# Side chains at the interface of a minibinder and an archaeal regulator

The target is an archaeal Lrp/AsnC family transcriptional regulator: MGASEMAAADLNEFEIRLLKWLAASDFEEVPWSTKRAADAFKVNENEVYEALSALTVKVPHNIHIYYEDAAIRIVADDDI

The starting design is a 65-residue minibinder: SLERRYRELQLLLINIAMAIIRIQNLIRDGEDSKEIRALLKANEKAFKEAHKEHKELRAAIRAAQ

The two are predicted to dock like this:
Amino acid sequence: MGASEMAAADLNEFEIRLLKWLAASDFEEVPWSTKRAADAFKVNENEVYEALSALTVKVPHNIHIYYEDAAIRIVADDDI
Amino acid sequence: SLERRYRELQLLLINIAMAIIRIQNLIRDGEDSKEIRALLKANEKAFKEAHKEHKELRAAIRAAQ
């Protein structure tokens, strides 16, 4: 199944990279760290927050956020 | 619409999640007080409530398709 033309048109380069990184990572089992993501992409934490917020709006069915064991966890699917 | 509310709840969930992380960092950094702990609990409750509604909306959207 190909990516949605609307969803792909709405995401910028960093948002796509972040989504793919989340989809390849085990952040359901590993607590989310905005700092670790910022370090990995060499951006500041606010840029990570802004991109994550954009993903939840632009591709709301591809990203799910949980709170378990006193930690935020994120599950993503990069089939856009 | 159901989809609009779903997107609104997604944004609410990420906002609450970031608040929880900030509060937990404050506690870890030594700003551990009764007031900060109460704020954490309030945000945990808000997340749980929003997450429940979000799951119900996702089910309703799938049923309408």

The binder's two helices meet a site formed by the target's helical residues from Tyr49 to His61, strand residues Ile63 to Tyr67, Ile72 and Ile74, and a patch from Trp32 to Thr34. Every structure and shift in binding here comes from computation, not measurement.

Each candidate makes one change to the working design, the best so far, and only improvements carry forward.

## p.Glu44His

Q: Glu44, on the binder's second helix, lies against target Tyr67 and hydrogen-bonds to it. Can histidine do that job?

A: This candidate is a far poorer predicted binder. It cannot be placed reliably on the target, so we can only infer that the carboxylate's bond matters.

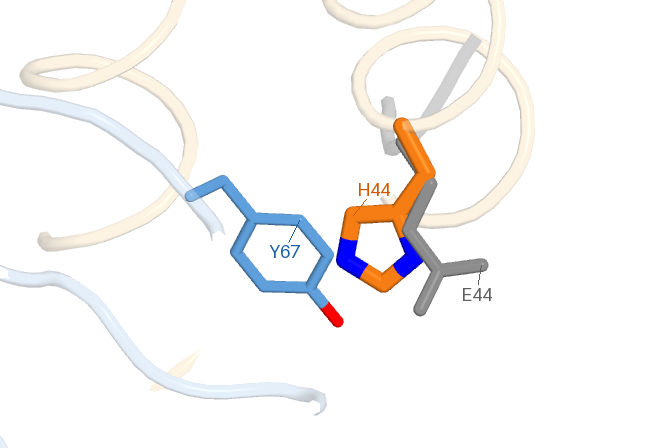
p.Glu44His beside Tyr67, with the old side chain gray, the new one orange and target residues blue. Throughout, dashed lines are the polar contacts of just the one model drawn; the text counts only contacts that most of the models share.

## p.Ile21Asp

Q: On the first helix, Ile21 rests against target Ile72. What does a short acid do here?

A: Predicted binding stays about level. Asp21 hydrogen-bonds to target Thr34, a gain perhaps offset by the lost Ile72 contact and the nearby negative charge of target Glu45.

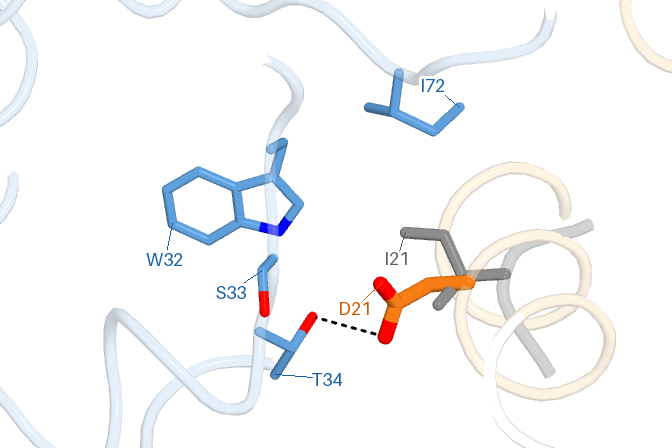
p.Ile21Asp with target Trp32, Ser33, Thr34 and Ile72.

## p.Ile20Tyr

Q: Neighboring Ile20 touches target Tyr67. Suppose it becomes a tyrosine too?

A: We get a much poorer predicted binder. No trustworthy complex emerges; the ring may simply be too bulky.

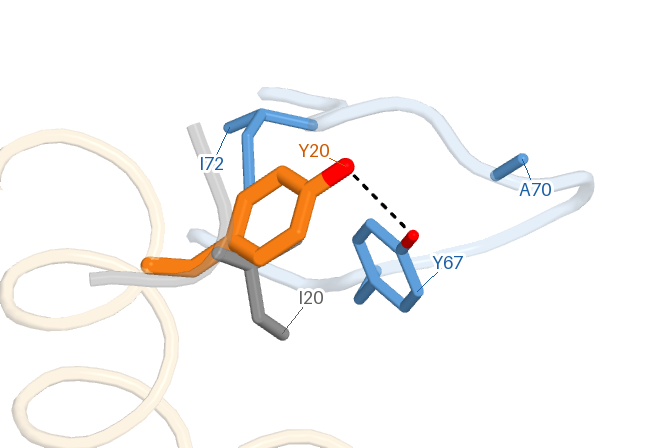
p.Ile20Tyr with target Tyr67, Ala70 and Ile72.

## p.Ile21Ser

Q: What if small, polar serine replaces Ile21 against target Ile72?

A: The result is a poorer predicted binder. Ser21 only grazes target Thr34, apparently giving up nonpolar contact for little in return.

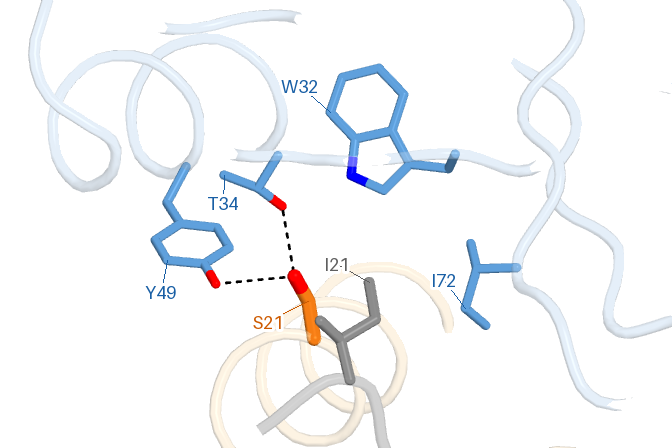
p.Ile21Ser with target Trp32, Thr34, Tyr49 and Ile72.

## p.Ile21Phe

Q: How would phenylalanine fare where Ile21 meets target Ile72?

A: It makes a far poorer predicted binder. Its placement is uncertain, which suggests that a large, rigid ring does not fit here.

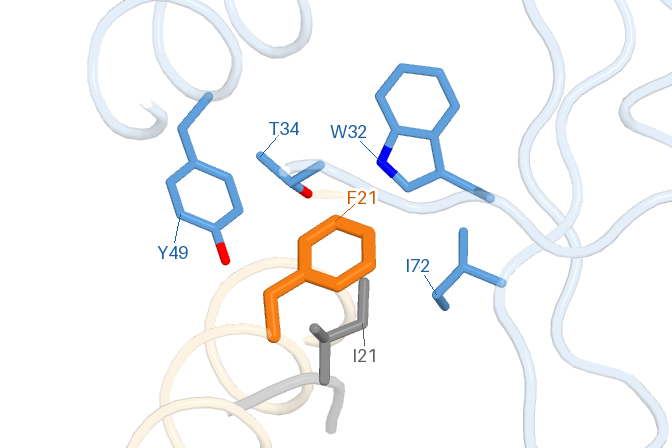
p.Ile21Phe with target Trp32, Thr34, Tyr49 and Ile72.

## p.Ile21Glu

Q: And if Ile21, beside target Ile72, becomes glutamate?

A: This is a better predicted binder and becomes the working design. Glu21 settles against target Thr34, hydrogen-bonding to both its side chain and backbone. Those bonds probably outweigh the packing lost here and between binder Arg58 and target His64.

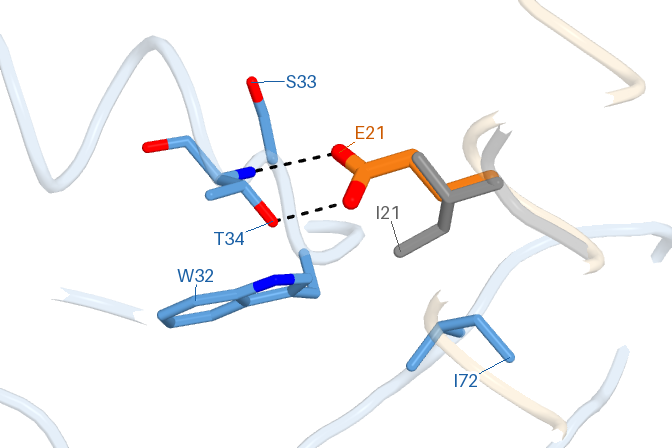
p.Ile21Glu with target Trp32, Ser33, Thr34 and Ile72.

## p.Tyr6Ser

Q: Early in the first helix, Tyr6 covers target Pro60 and His61. What happens with serine?

A: A far poorer predicted binder results. Ser6 makes no lasting contact, and binder Glu3, Arg7 and Gln10 each lose an interaction with that target pair. The ring seems to anchor this end of the helix.

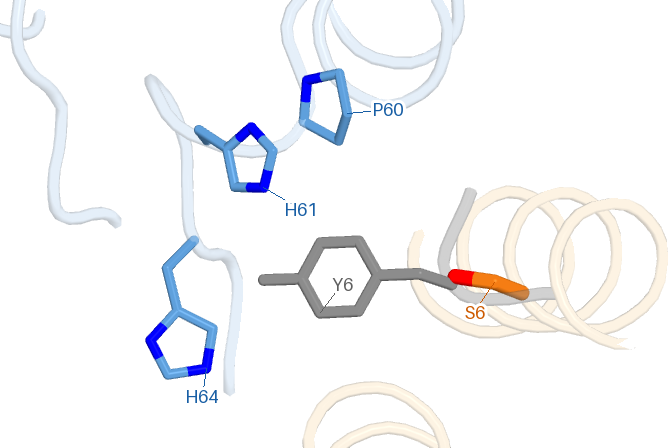
p.Tyr6Ser with target Pro60, His61 and His64.

## p.Glu21Asn

Q: Glu21 bonds to target Thr34. Can a shorter, neutral amide stand in?

A: Asparagine gives a poorer predicted binder. It bonds to the backbone of target Trp32 instead, suggesting that Thr34 is the more valuable partner.

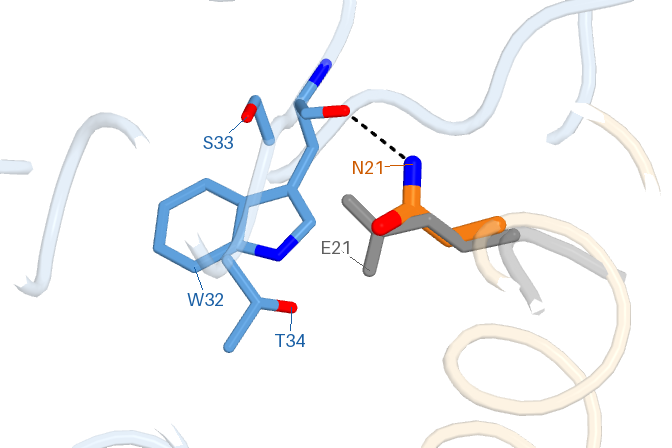
p.Glu21Asn with target Trp32, Ser33 and Thr34.

## p.Ile14Leu

Q: Midway along the first helix, Ile14 nestles among target Leu52, Thr56 and Ile65. Does moving its branch point matter?

A: Yes: the candidate is a better predicted binder, and Leu14 is kept. It retains those partners and adds target Ser53, while binder Ile20 reaches target Ile72. Leucine's shape probably fits this surface more closely.

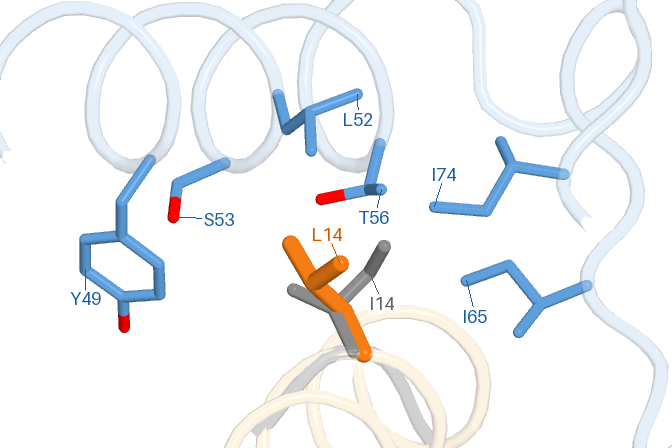
p.Ile14Leu with target Leu52, Ser53, Thr56 and Ile65.

## p.Leu13Lys

Q: Next door, Leu13 only brushes target Ile65. What does lysine do?

A: It yields a better predicted binder and joins the working design. Lys13 lies along Ile65 and hydrogen-bonds to its backbone. A long carbon chain tipped with a donor likely suits an exposed strand edge.

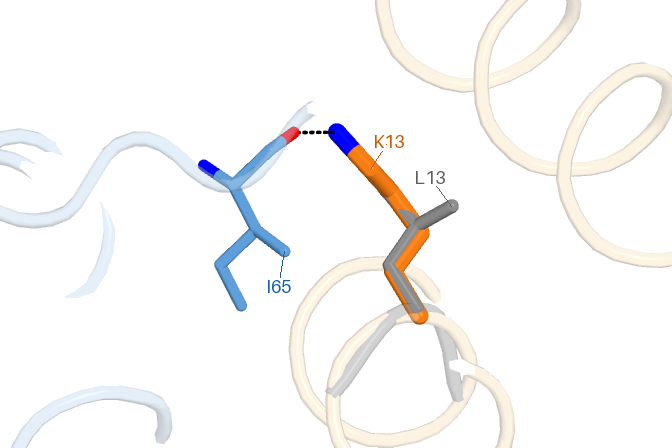
p.Leu13Lys beside target Ile65.

## p.Met18Ile

Q: Met18, on the first helix, leans on target Tyr49. How does branched isoleucine compare?

A: The two are comparable predicted binders, so Met18 stays. Ile18 also meets Tyr49, whose ring seems content with either nonpolar partner.

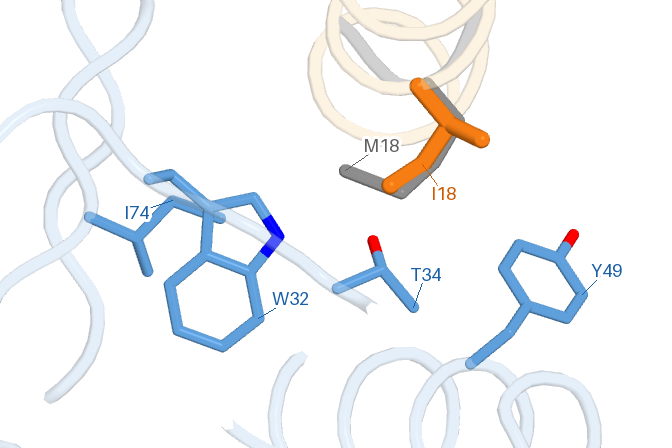
p.Met18Ile with target Trp32, Thr34, Tyr49 and Ile74.

## p.Ile20Met

Q: Ile20 now touches target Tyr67 and Ile72. What about flexible methionine?

A: Predicted binding hardly moves. Met20 keeps both partners, perhaps bending where tyrosine cannot. New packing by the second helix may balance losses elsewhere, including binder Gln24's bond to Tyr67.

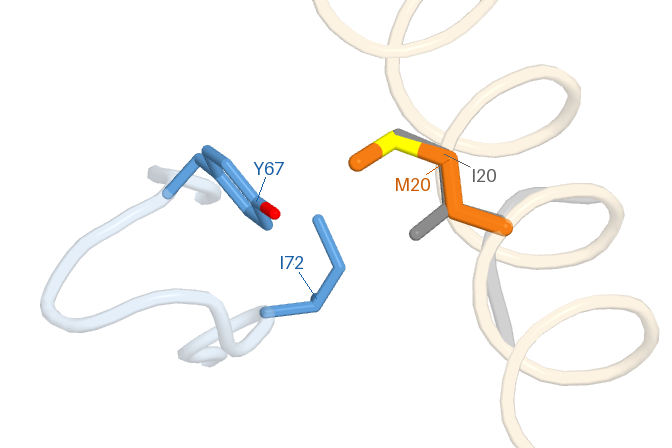
p.Ile20Met with target Tyr67 and Ile72.

## p.Gln10Leu

Q: Gln10, on the first helix, touches target Thr56 and Ile65 and hydrogen-bonds to the target backbone at Pro60 and Ile63. What follows from leucine?

A: We obtain a better predicted binder and carry Leu10 forward. The bonds vanish, but leucine fits against Thr56, Pro60 and Ile65, while binder Leu14 and His51 pick up target Tyr49 and Tyr66, respectively. Burying an amide means stripping away its water, so nonpolar packing may be the better bargain.

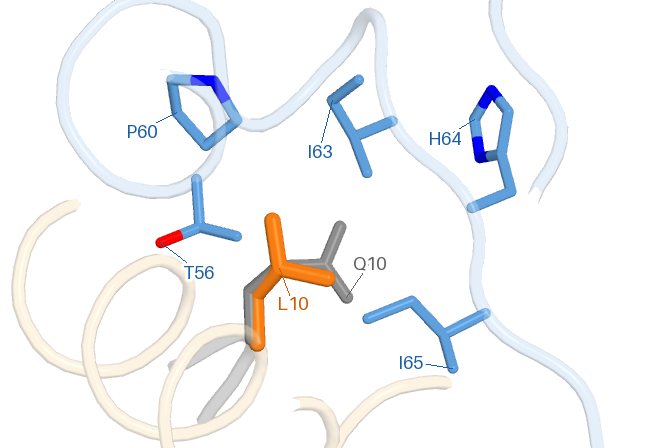
p.Gln10Leu with target Thr56, Pro60, Ile63 and Ile65.

## p.Arg7Met

Q: A turn earlier, Arg7 lies across target Val57 and Pro60. Does swapping in uncharged methionine matter?

A: This is about as good a predicted binder. Met7 touches the same pair, so arginine probably contributes mainly through its carbon chain.

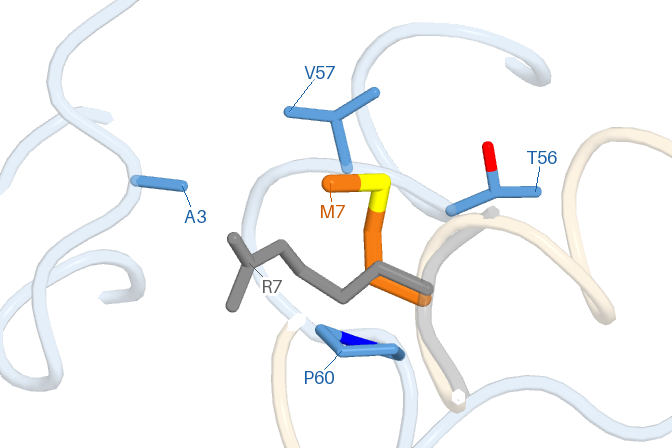
p.Arg7Met with target Thr56, Val57 and Pro60.

## p.Glu21Asp

Q: Glu21 holds the side chain and backbone of target Thr34. What if the acid is one carbon shorter?

A: Predicted binding is much the same, and Glu21 remains. Asp21 keeps the side-chain bond, and binder Met18 gains target Trp32, possibly compensating. Since aspartate only matches isoleucine in the starting design, any advantage of glutamate seems to depend on context.

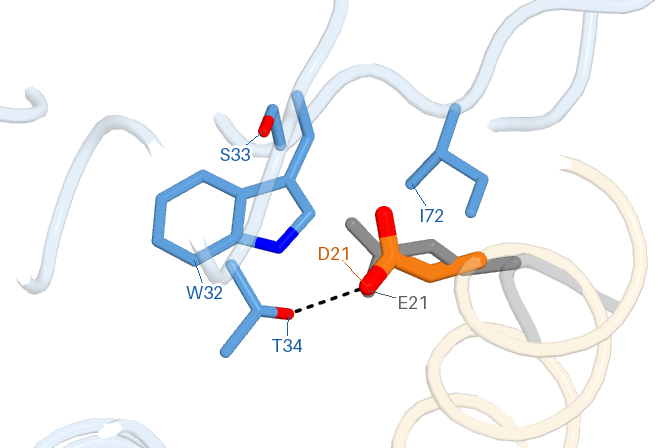
p.Glu21Asp with target Trp32, Ser33, Thr34 and Ile72.

## p.Ala17Phe

Q: Ala17, on the first helix, sits against target Ile72. What does an aromatic ring bring?

A: It brings a poorer predicted binder. Phe17 reaches target Trp32, Ile65, Ile72, Arg73 and Ile74, so the contacts alone do not explain the result. Crowding is one possibility.

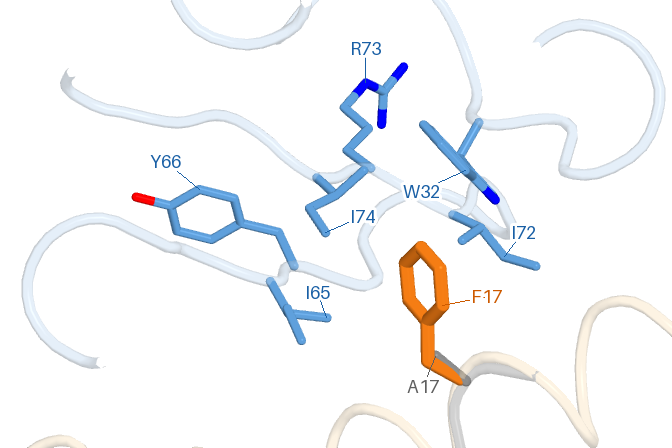
p.Ala17Phe with target Trp32, Ile65, Ile72, Arg73 and Ile74.

## p.Arg7Tyr

Q: How does tyrosine do where Arg7 meets target Val57 and Pro60?

A: It makes neither a clearly better nor a poorer predicted binder. Tyr7 covers the same residues, suggesting that several sizable side chains can serve.

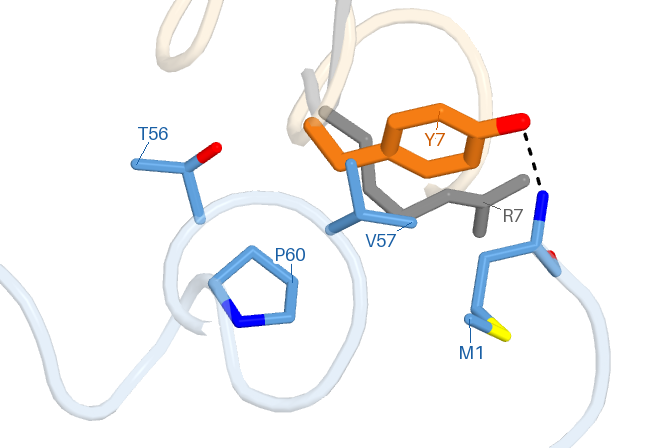
p.Arg7Tyr with target Thr56, Val57 and Pro60.

## p.Arg58Lys

Q: Late in the second helix, Arg58 hydrogen-bonds to target His64. Can lysine, also positive, substitute?

A: The candidate is a similar predicted binder, and Arg58 stays. Lys58 merely skims His64, so that bond probably adds little.

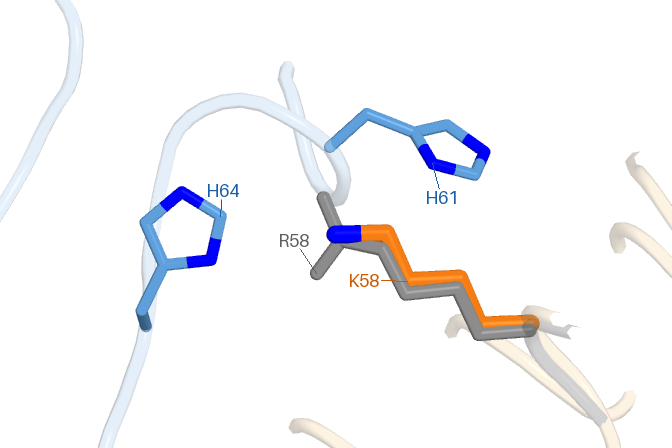
p.Arg58Lys with target His61 and His64.

## p.Gln10Leu, p.Leu13Lys, p.Ile14Leu and p.Ile21Glu together

The best design overall, a far better predicted binder than the start, is: SLERRYRELLLLKLNIAMAIERIQNLIRDGEDSKEIRALLKANEKAFKEAHKEHKELRAAIRAAQ

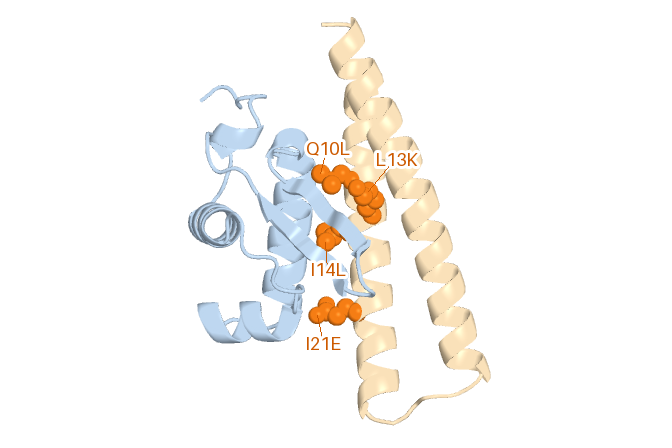
The final complex, with the target pale blue, the binder pale orange and side chains that differ from the start as orange spheres.

## What does this target want?

The predictions favor a nonpolar center, with leucines at binder positions 10 and 14 against target Thr56, Ile65 and their neighbors. Around it they favor well-placed hydrogen bonds: lysine at 13 for the target's Ile65 backbone, and an acid at 21 for target Thr34, with glutamate the safer choice. They also favor keeping binder Tyr6 on target Pro60 and His61, and binder Glu44 on target Tyr67.

Binder positions 7, 18 and 58 tolerate the alternatives tried, and 20 accepts isoleucine or methionine. Predicted binding suffers with the aromatic rings tried at 17, 20 and 21, serine at 6, serine or asparagine at 21, and histidine at 44. On this surface, fit appears to matter more than the sheer number of contacts.